The site on this SCO0607 family lipoprotein, from an unclassified Streptomyces, posed a problem of mixed chemistry. Acidic and basic side chains lay among small hydrophobic patches, spread over helix, strand and loop. A nanobody had to cover those patches without burying charges or polar groups unpartnered. All structures and binding outcomes here came from computation, and none was measured.

The target, possibly one domain of the full protein: MKDAICRGGEYPVMTVGGTGSACVSDGKPPPEGFTRYPDGKVPEHVDDSWDVYWRTHTLDDKGTIIDAPAPR

The starting nanobody: QVQLVESGGGSVQAGGSLRLSCAASGYTSDTYLMAWFRQAPGKGDERVAVIAISTGITNYADSVKGRFTISQDNAKNTVYLQMNSLKPEDTALYYCASWESSFFRPPEYNWGQGTQVTVSS

The two are predicted to dock like this:
Amino acid sequence: MKDAICRGGEYPVMTVGGTGSACVSDGKPPPEGFTRYPDGKVPEHVDDSWDVYWRTHTLDDKGTIIDAPAPR
Amino acid sequence: QVQLVESGGGSVQAGGSLRLSCAASGYTSDTYLMAWFRQAPGKGDERVAVIAISTGITNYADSVKGRFTISQDNAKNTVYLQMNSLKPEDTALYYCASWESSFFRPPEYNWGQGTQVTVSS
């Protein structure tokens, strides 16, 4: 229903240890502090089920899914 | 300016129910999320429940799944937390937060002041 999470020619990335996200041009690696979403858990549209999931969950530095840290 | 006002806290015996409200003002669209957090004495903050306003999609902490329900009333710009089967360990200051949907950076949270929930044995 909502707009696609990234436009054509881009792929989504998530913050390691946080709840931010970004779009990265195809062919470029994730910026420092970001990683690709795990296979099968990739948001496709703004505020879809996986987008909401990753606003409350994150990956630690070993790639394990953990609750996102409290912001304060 | 976005403002959040919580209400509905109080004291209840274990097994009881309460409904919290968080009224939002200052949003001009539905492209934001709201969440309930809680802070119990001697514990860090815990995310309790989240709702994306535009889609109605929710997520919950495992400790409250099946007992708590987050919902919204778009006409009133208000979200609710229905808390059933309350336990003493649910005792905490409950506060709401909101943030804009964003793909590019950590959210800038707007915070309510909180409402106390006390569950006695």

Residues are numbered sequentially along each chain, not by an antibody scheme. Every change was made in the nanobody, and each candidate was built on and compared with the best design so far.

## Candidate 1: S102Q

S102, in CDR3, hydrogen-bonded through its backbone to target R55. With glutamine there, predicted affinity was about the same, and the change was not kept. Q102 only grazed target R55, while binder D30 gained a salt bridge to target K2. The longer side chain apparently had little to offer.

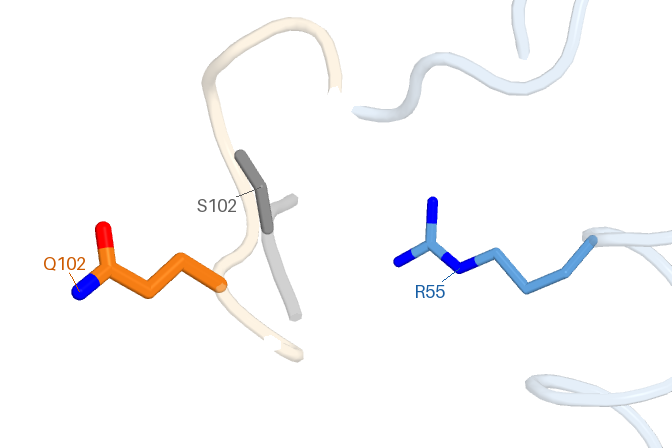
S102Q beside target R55, with the old side chain in gray, the new one in orange and target residues in blue. Dashes in these pictures mark polar contacts in a single prediction; the description keeps to bonds found in a majority of the models.

## Candidate 2: A52P

In CDR2, A52 packed against target D47. Proline brought a large predicted loss, and the complex could not be modelled with confidence. Its ring restricts the backbone and removes an amide hydrogen, either of which may have distorted this close approach.

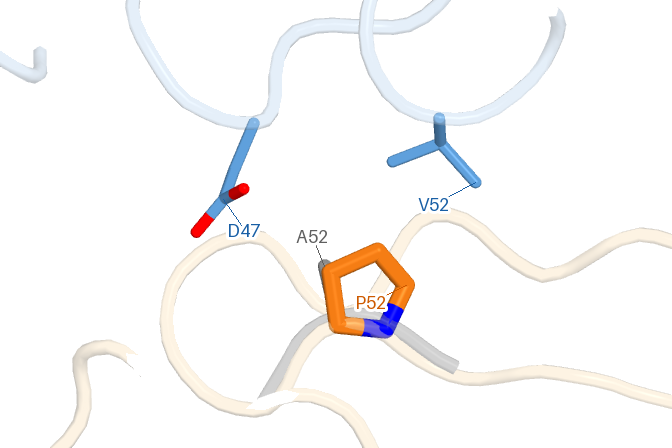
A52P near target D47 and V52, with the variant laid onto the earlier design's pose.

## Candidate 3: T58S

T58 of CDR2 lay at the fringe, just brushing target V52. Predicted affinity held steady with serine, and the starting design stayed in place. S58 made the same faint contact, so the threonine methyl probably mattered little.

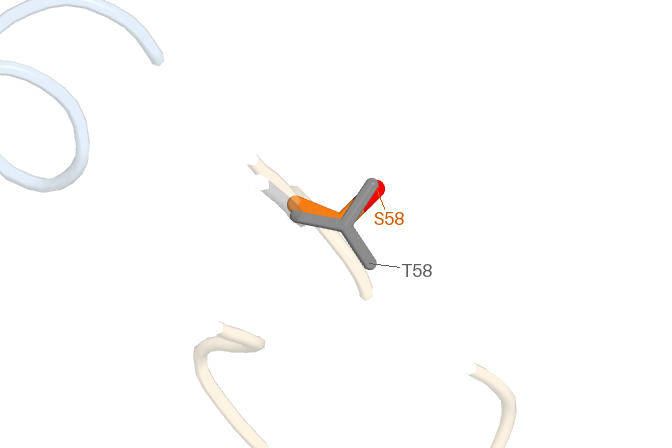
T58S, with no target residue close enough to be drawn.

## Candidate 4: L33N and A52V

L33, in CDR1, rested on target R55, and A52 on target D47. Changing both made predicted affinity fall steeply and left no reliable pose. Asparagine is a poor cover for the hydrocarbon stem of an arginine, and valine may have crowded the alanine's space. Either could have been responsible.

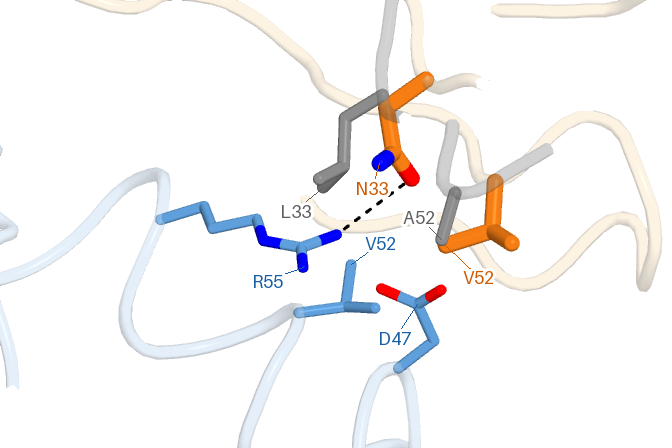
A52V and L33N with target D47, V52 and R55.

## Candidate 5: A52N, S101N and F103M

A52 packed on target D47, and S101 of CDR3 hydrogen-bonded to it. F103 lay against target I5 and V46, with a backbone hydrogen bond to target S21. The three changes gave a large predicted loss and an uncertain pose. Blame could not be assigned, but every candidate that enlarged binder A52 had fared badly, suggesting little room there.

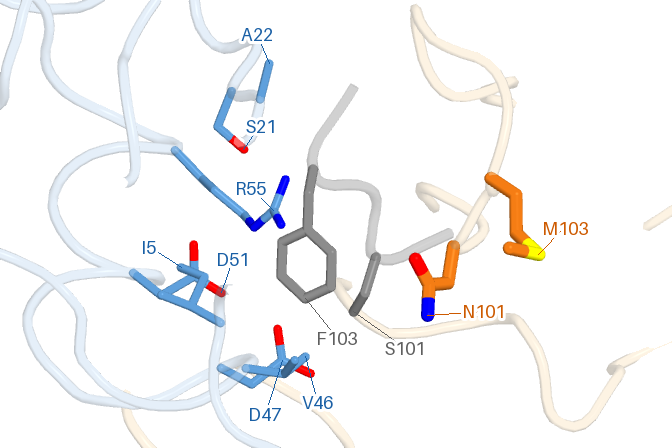
F103M and S101N, laid onto the earlier design's pose, with target I5, S21, A22, V46, D47, D51 and R55.

## Candidate 6: F104G

Despite its size, F104 in CDR3 made only glancing contact with target S21 and C23. Removing the side chain produced a predicted gain, and this became the best design so far. The backbone hydrogen bond to target S21 passed from binder F103 to G104, and framework F37 picked up target A70. Glycine's small size and flexibility probably let the loop settle more easily against the target strand.

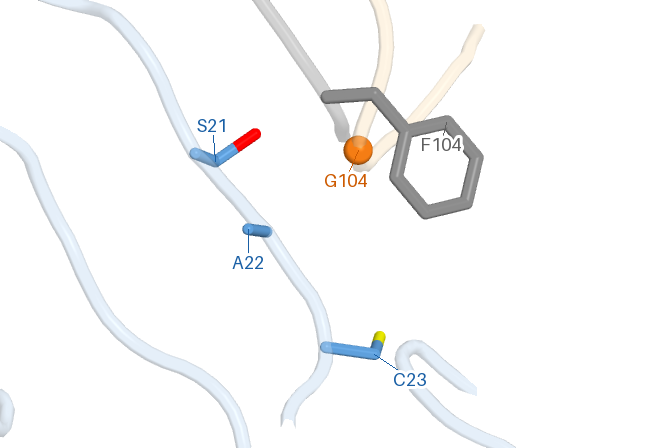
F104G beside target S21, A22 and C23.

## Candidate 7: I57W

I57 of CDR2 packed against target D48, S49 and V52, where a loop enters a helix. Predicted affinity fell sharply with tryptophan, and no dependable pose emerged. The rigid indole was probably too bulky for a spot that had accommodated a branched aliphatic group.

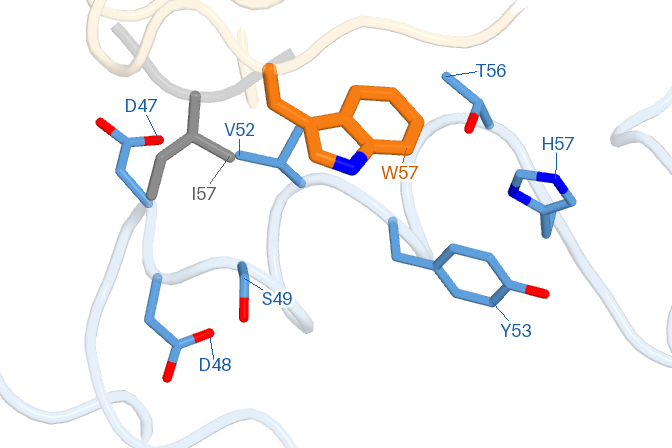
I57W among target D47, D48, S49, V52, Y53, T56 and H57.

## Candidate 8: L33V and I57V

These changes each removed a carbon, from L33 on target R55 and from I57 on target D48, S49 and V52. Predicted affinity rose, and both were carried forward.

The valines kept those contacts, but the pose shifted. Binder D30 formed a salt bridge with target K2, and framework Q39 and R47 hydrogen-bonded to target R72 and H57, respectively. Binder R47 gave up its bond to the backbone of target P69, binder N59 left target Y53, and binder S101 lost its bond to target D47. Shorter side chains may have allowed a better seating, though neither change was tested alone.

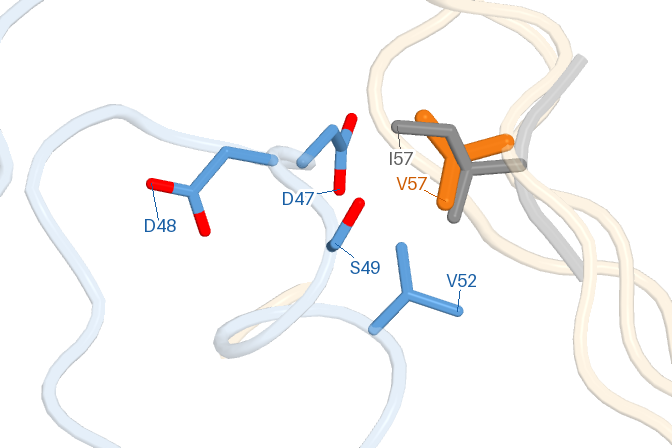
I57V with target D47, D48, S49 and V52.

## Candidate 9: G104Q

G104 shared a backbone-to-backbone hydrogen bond with target S21. Glutamine in its place caused a large predicted loss. Q104 scarcely reached target S21, and the nanobody shifted, losing the links from its D30, Q39 and R47 to target K2, R72 and H57. Binder R47 bonded to the target backbone instead. The added side chain seemed to have displaced the loop, with effects across the interface.

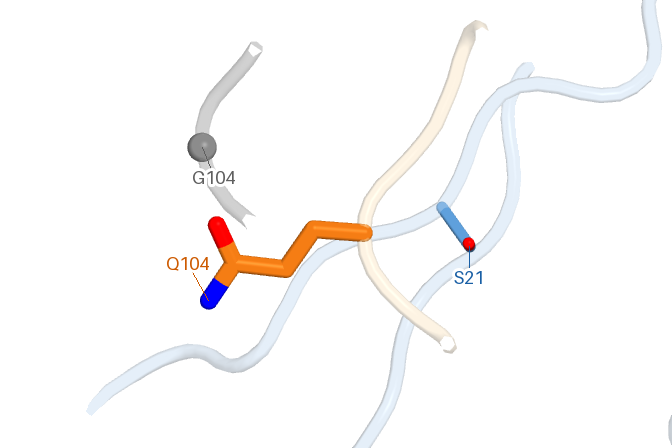
G104Q near target S21, with the old binder laid onto the new pose.

## Candidate 10: S101A, F103G and Y109R

By now, in CDR3, S101 hydrogen-bonded to target R55 and F103 covered target S21, A22 and C23. Y109 hydrogen-bonded to target T19 and packed on target P71. Replacing all three sent predicted affinity far down, with no trustworthy pose. Two aromatic rings and the hydrogen-bonding hydroxyls went at once, so the cause could not be isolated.

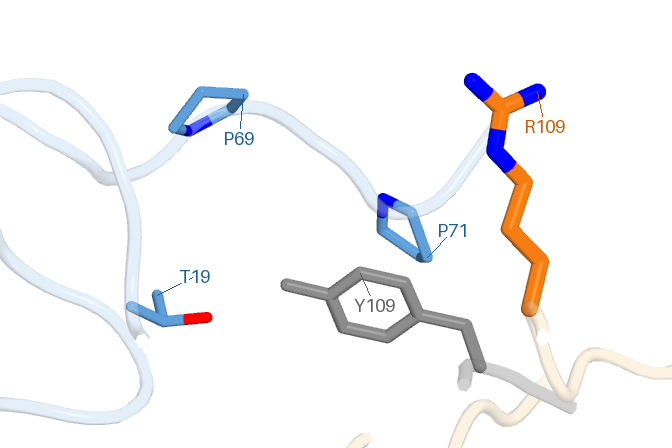
Y109R with target T19, P69 and P71.

## Candidate 11: G104Y

Tyrosine replaced the glycine whose backbone paired with target S21. The result was a large predicted loss. Y104 packed on target C23, but the backbone bond was gone and the pose moved, breaking the same links to target K2, R72 and H57 as glutamine had. Framework E46 also came close to the like-charged target D67. The new packing apparently could not repay the disturbance.

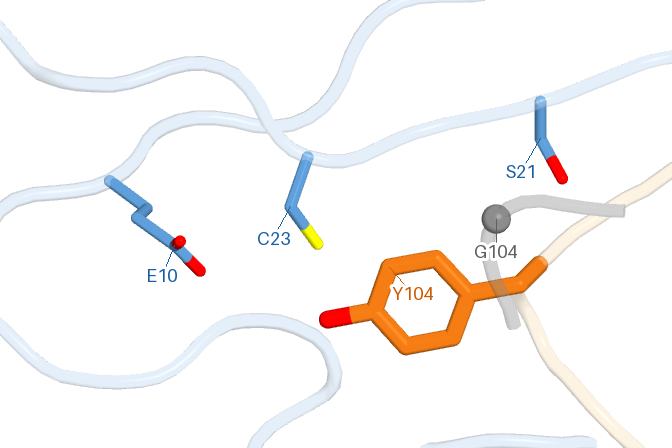
G104Y near target E10, S21 and C23, with the old binder laid onto the new pose.

## Candidate 12: V33E, S54V and E100Q

V33 packed on target R55, which E100 of CDR3 only skimmed. S54, in CDR2, lay against target K2 and hydrogen-bonded to target D47. Predicted affinity dropped heavily, and the pose could not be assigned reliably. Valine could not replace the serine hydroxyl, and glutamate at 33 may have been too buried to profit from the arginine nearby. Their separate effects remained unknown.

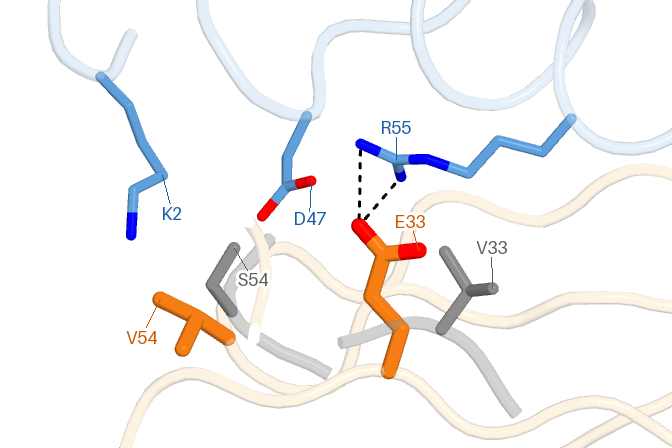
V33E and S54V with target K2, D47 and R55.

## Candidate 13: V57A

V57 spanned target D48, S49 and V52. Trimming it to alanine gave a predicted loss. A57 reached only target V52, and binder P107 lost its packing on target T19. With tryptophan apparently too large and alanine too small, the position seemed to suit a medium-sized hydrophobic group.

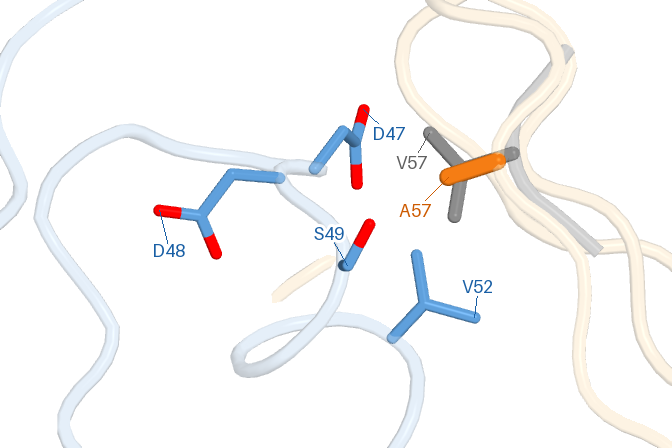
V57A with target D47, D48, S49 and V52.

## Candidate 14: D30G

D30, in CDR1, formed a salt bridge with target K2. Predicted affinity fell when it became glycine. G30 had no steady contact with the target, and binder V50 came away from target T56. The charge pair probably helped, although glycine may also have loosened the loop.

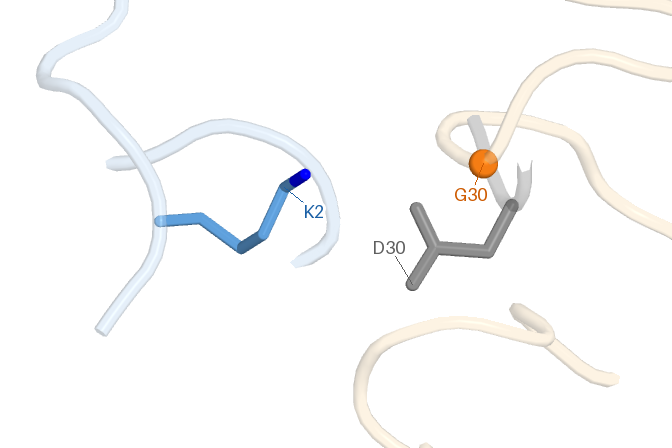
D30G beside target K2.

## Candidate 15: V57T, S101I and G104F

V57 packed on target D48, S49 and V52, S101 hydrogen-bonded to target R55, and G104 paired with the backbone of target S21. Together the changes yielded a predicted loss. T57 no longer packed on target D48, I101 made only faint contacts, and binder F103 left target C23. F104 kept the backbone bond and packed on target A22, so a side chain there did not always prevent the pairing. Poorer contacts at 57 and 101 may have contributed.

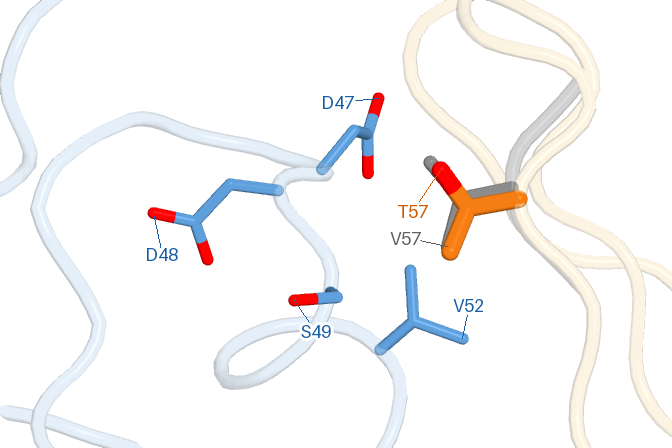
V57T with target D47, D48, S49 and V52.

## Candidate 16: S101K

Lysine replaced the serine that hydrogen-bonded to target R55. Predicted affinity rose, making this the best design so far. K101 formed a salt bridge with target D51, hydrogen-bonded to target S21 and packed on target I5, D51 and R55. Binder V50 gained target V52, while F103 and P107 lost packing on the target. Lysine probably suited the spot because its long stem could pack while its tip reached the acid, outweighing the like charge of target R55.

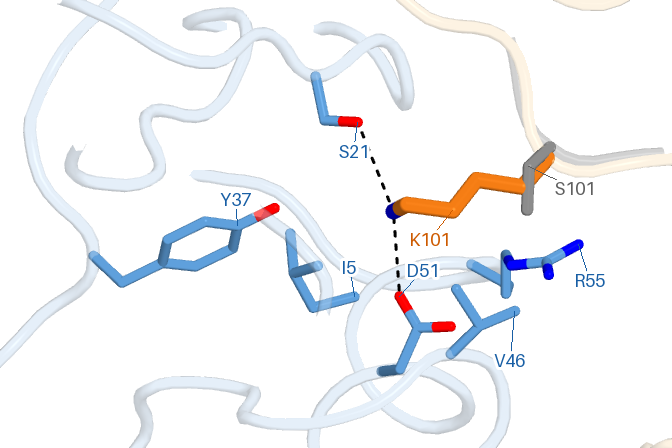
S101K among target I5, S21, Y37, V46, D51 and R55.

## Candidate 17: V50I, S102V and F103I

V50 of CDR2 packed on target V52 and T56. S102 now shared a backbone hydrogen bond with target S21, and F103 only lightly touched target I5 and the nearby strand. The combination brought a predicted gain and was carried forward.

I50 packed on target V52 and R55, I103 settled on target A22, and V102 made little contact with target S21. Binder R47 moved its packing from target T56 to D67. The branched side chains may have fitted these small patches better, but no single change could be credited.

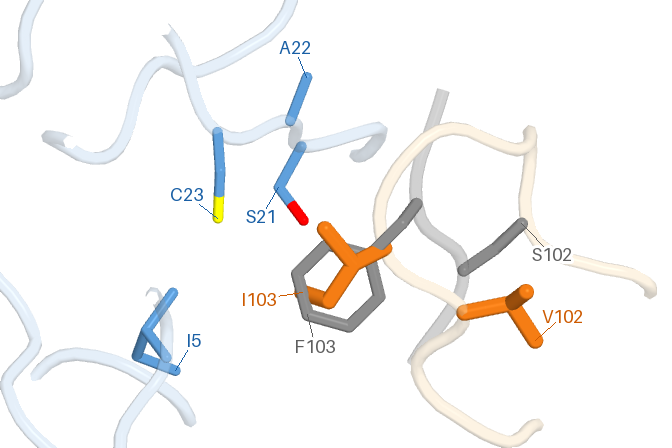
F103I and S102V with target I5, S21, A22 and C23.

## Candidate 18: Y109R

Y109 still hydrogen-bonded to target T19 and packed on target P71. Arginine, this time alone, caused a large predicted loss and left the pose unresolved. Aromatic rings pack well on proline, and a flexible, charged side chain was probably a poor substitute, particularly near target R72.

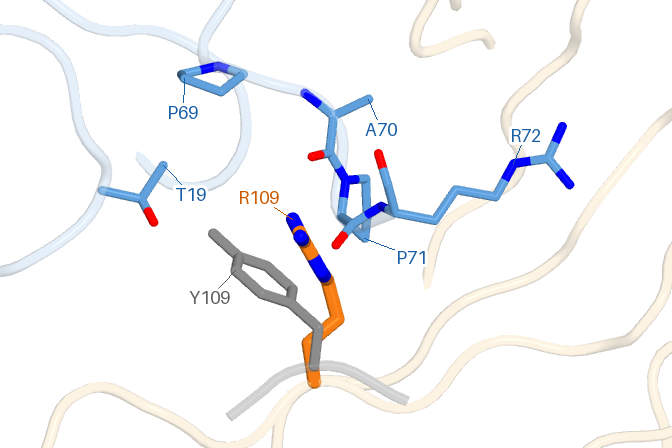
Y109R near target T19, P69, A70, P71 and R72, with the variant laid onto the earlier design's pose.

## Candidate 19: Y109N

Asparagine replaced the same tyrosine between target T19 and P71. Predicted affinity fell steeply, again without a credible pose. Since a neutral replacement also fared badly, charge could not be the whole explanation. Tyrosine's ring and reach were probably what mattered.

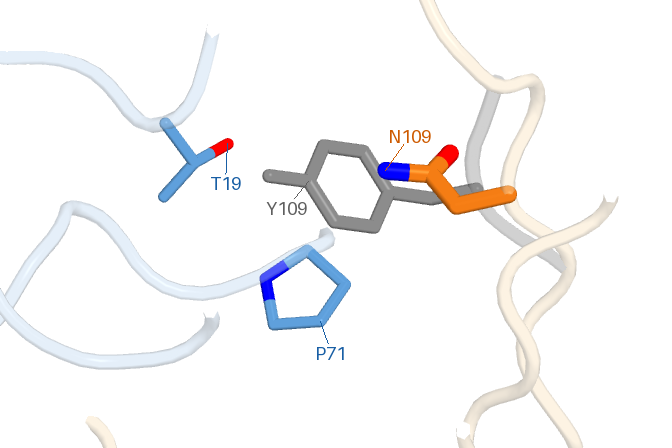
Y109N near target T19 and P71, with the variant laid onto the earlier design's pose.

## The resulting design

Candidate 17 was the best overall, carrying L33V, V50I, I57V, S101K, S102V, F103I and F104G. It showed a large predicted gain over the start, with a confidently modelled interface.

Its sequence: QVQLVESGGGSVQAGGSLRLSCAASGYTSDTYVMAWFRQAPGKGDERVAIIAISTGVTNYADSVKGRFTISQDNAKNTVYLQMNSLKPEDTALYYCASWEKVIGRPPEYNWGQGTQVTVSS

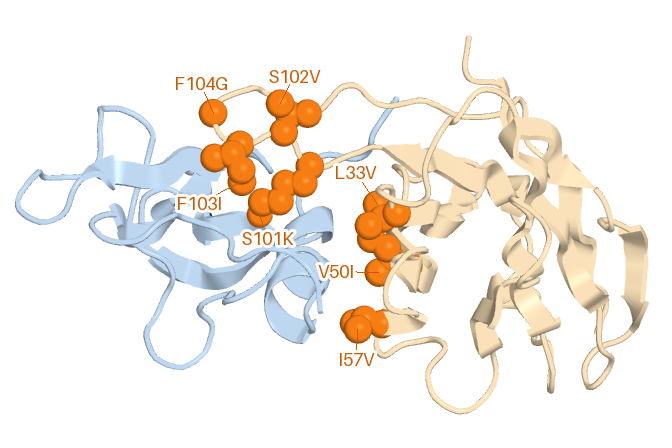
The whole final complex, with the target in pale blue, the binder in pale orange and side chains that differ from the start as orange spheres.

## What the predictions favored

Along the target helix and the loop before it, the predictions favored compact hydrophobic side chains: binder V33 on target R55, I50 on target V52 and R55, and V57 on target D48, S49 and V52. Beside target D47, they favored retaining binder A52 and the hydrogen-bonding S54, though these were mostly changed in combination.

In CDR3, the clearest preferences were lysine at 101 to pair with target D51, glycine at 104 against the target S21 backbone, and tyrosine at 109 to span target T19 and P71. An acid at binder position 30 also seemed useful, although its salt bridge to target K2 was not among the final contacts.

The framework carried contacts that were never varied. Binder F37 and W111 packed on target P71, Q39 and D45 engaged target R72, and R47 held target H57 and D67.

The predictions argued against enlarging binder position 52, placing a very bulky or very small residue at 57, adding a large side chain at 104, or giving up the tyrosine at 109.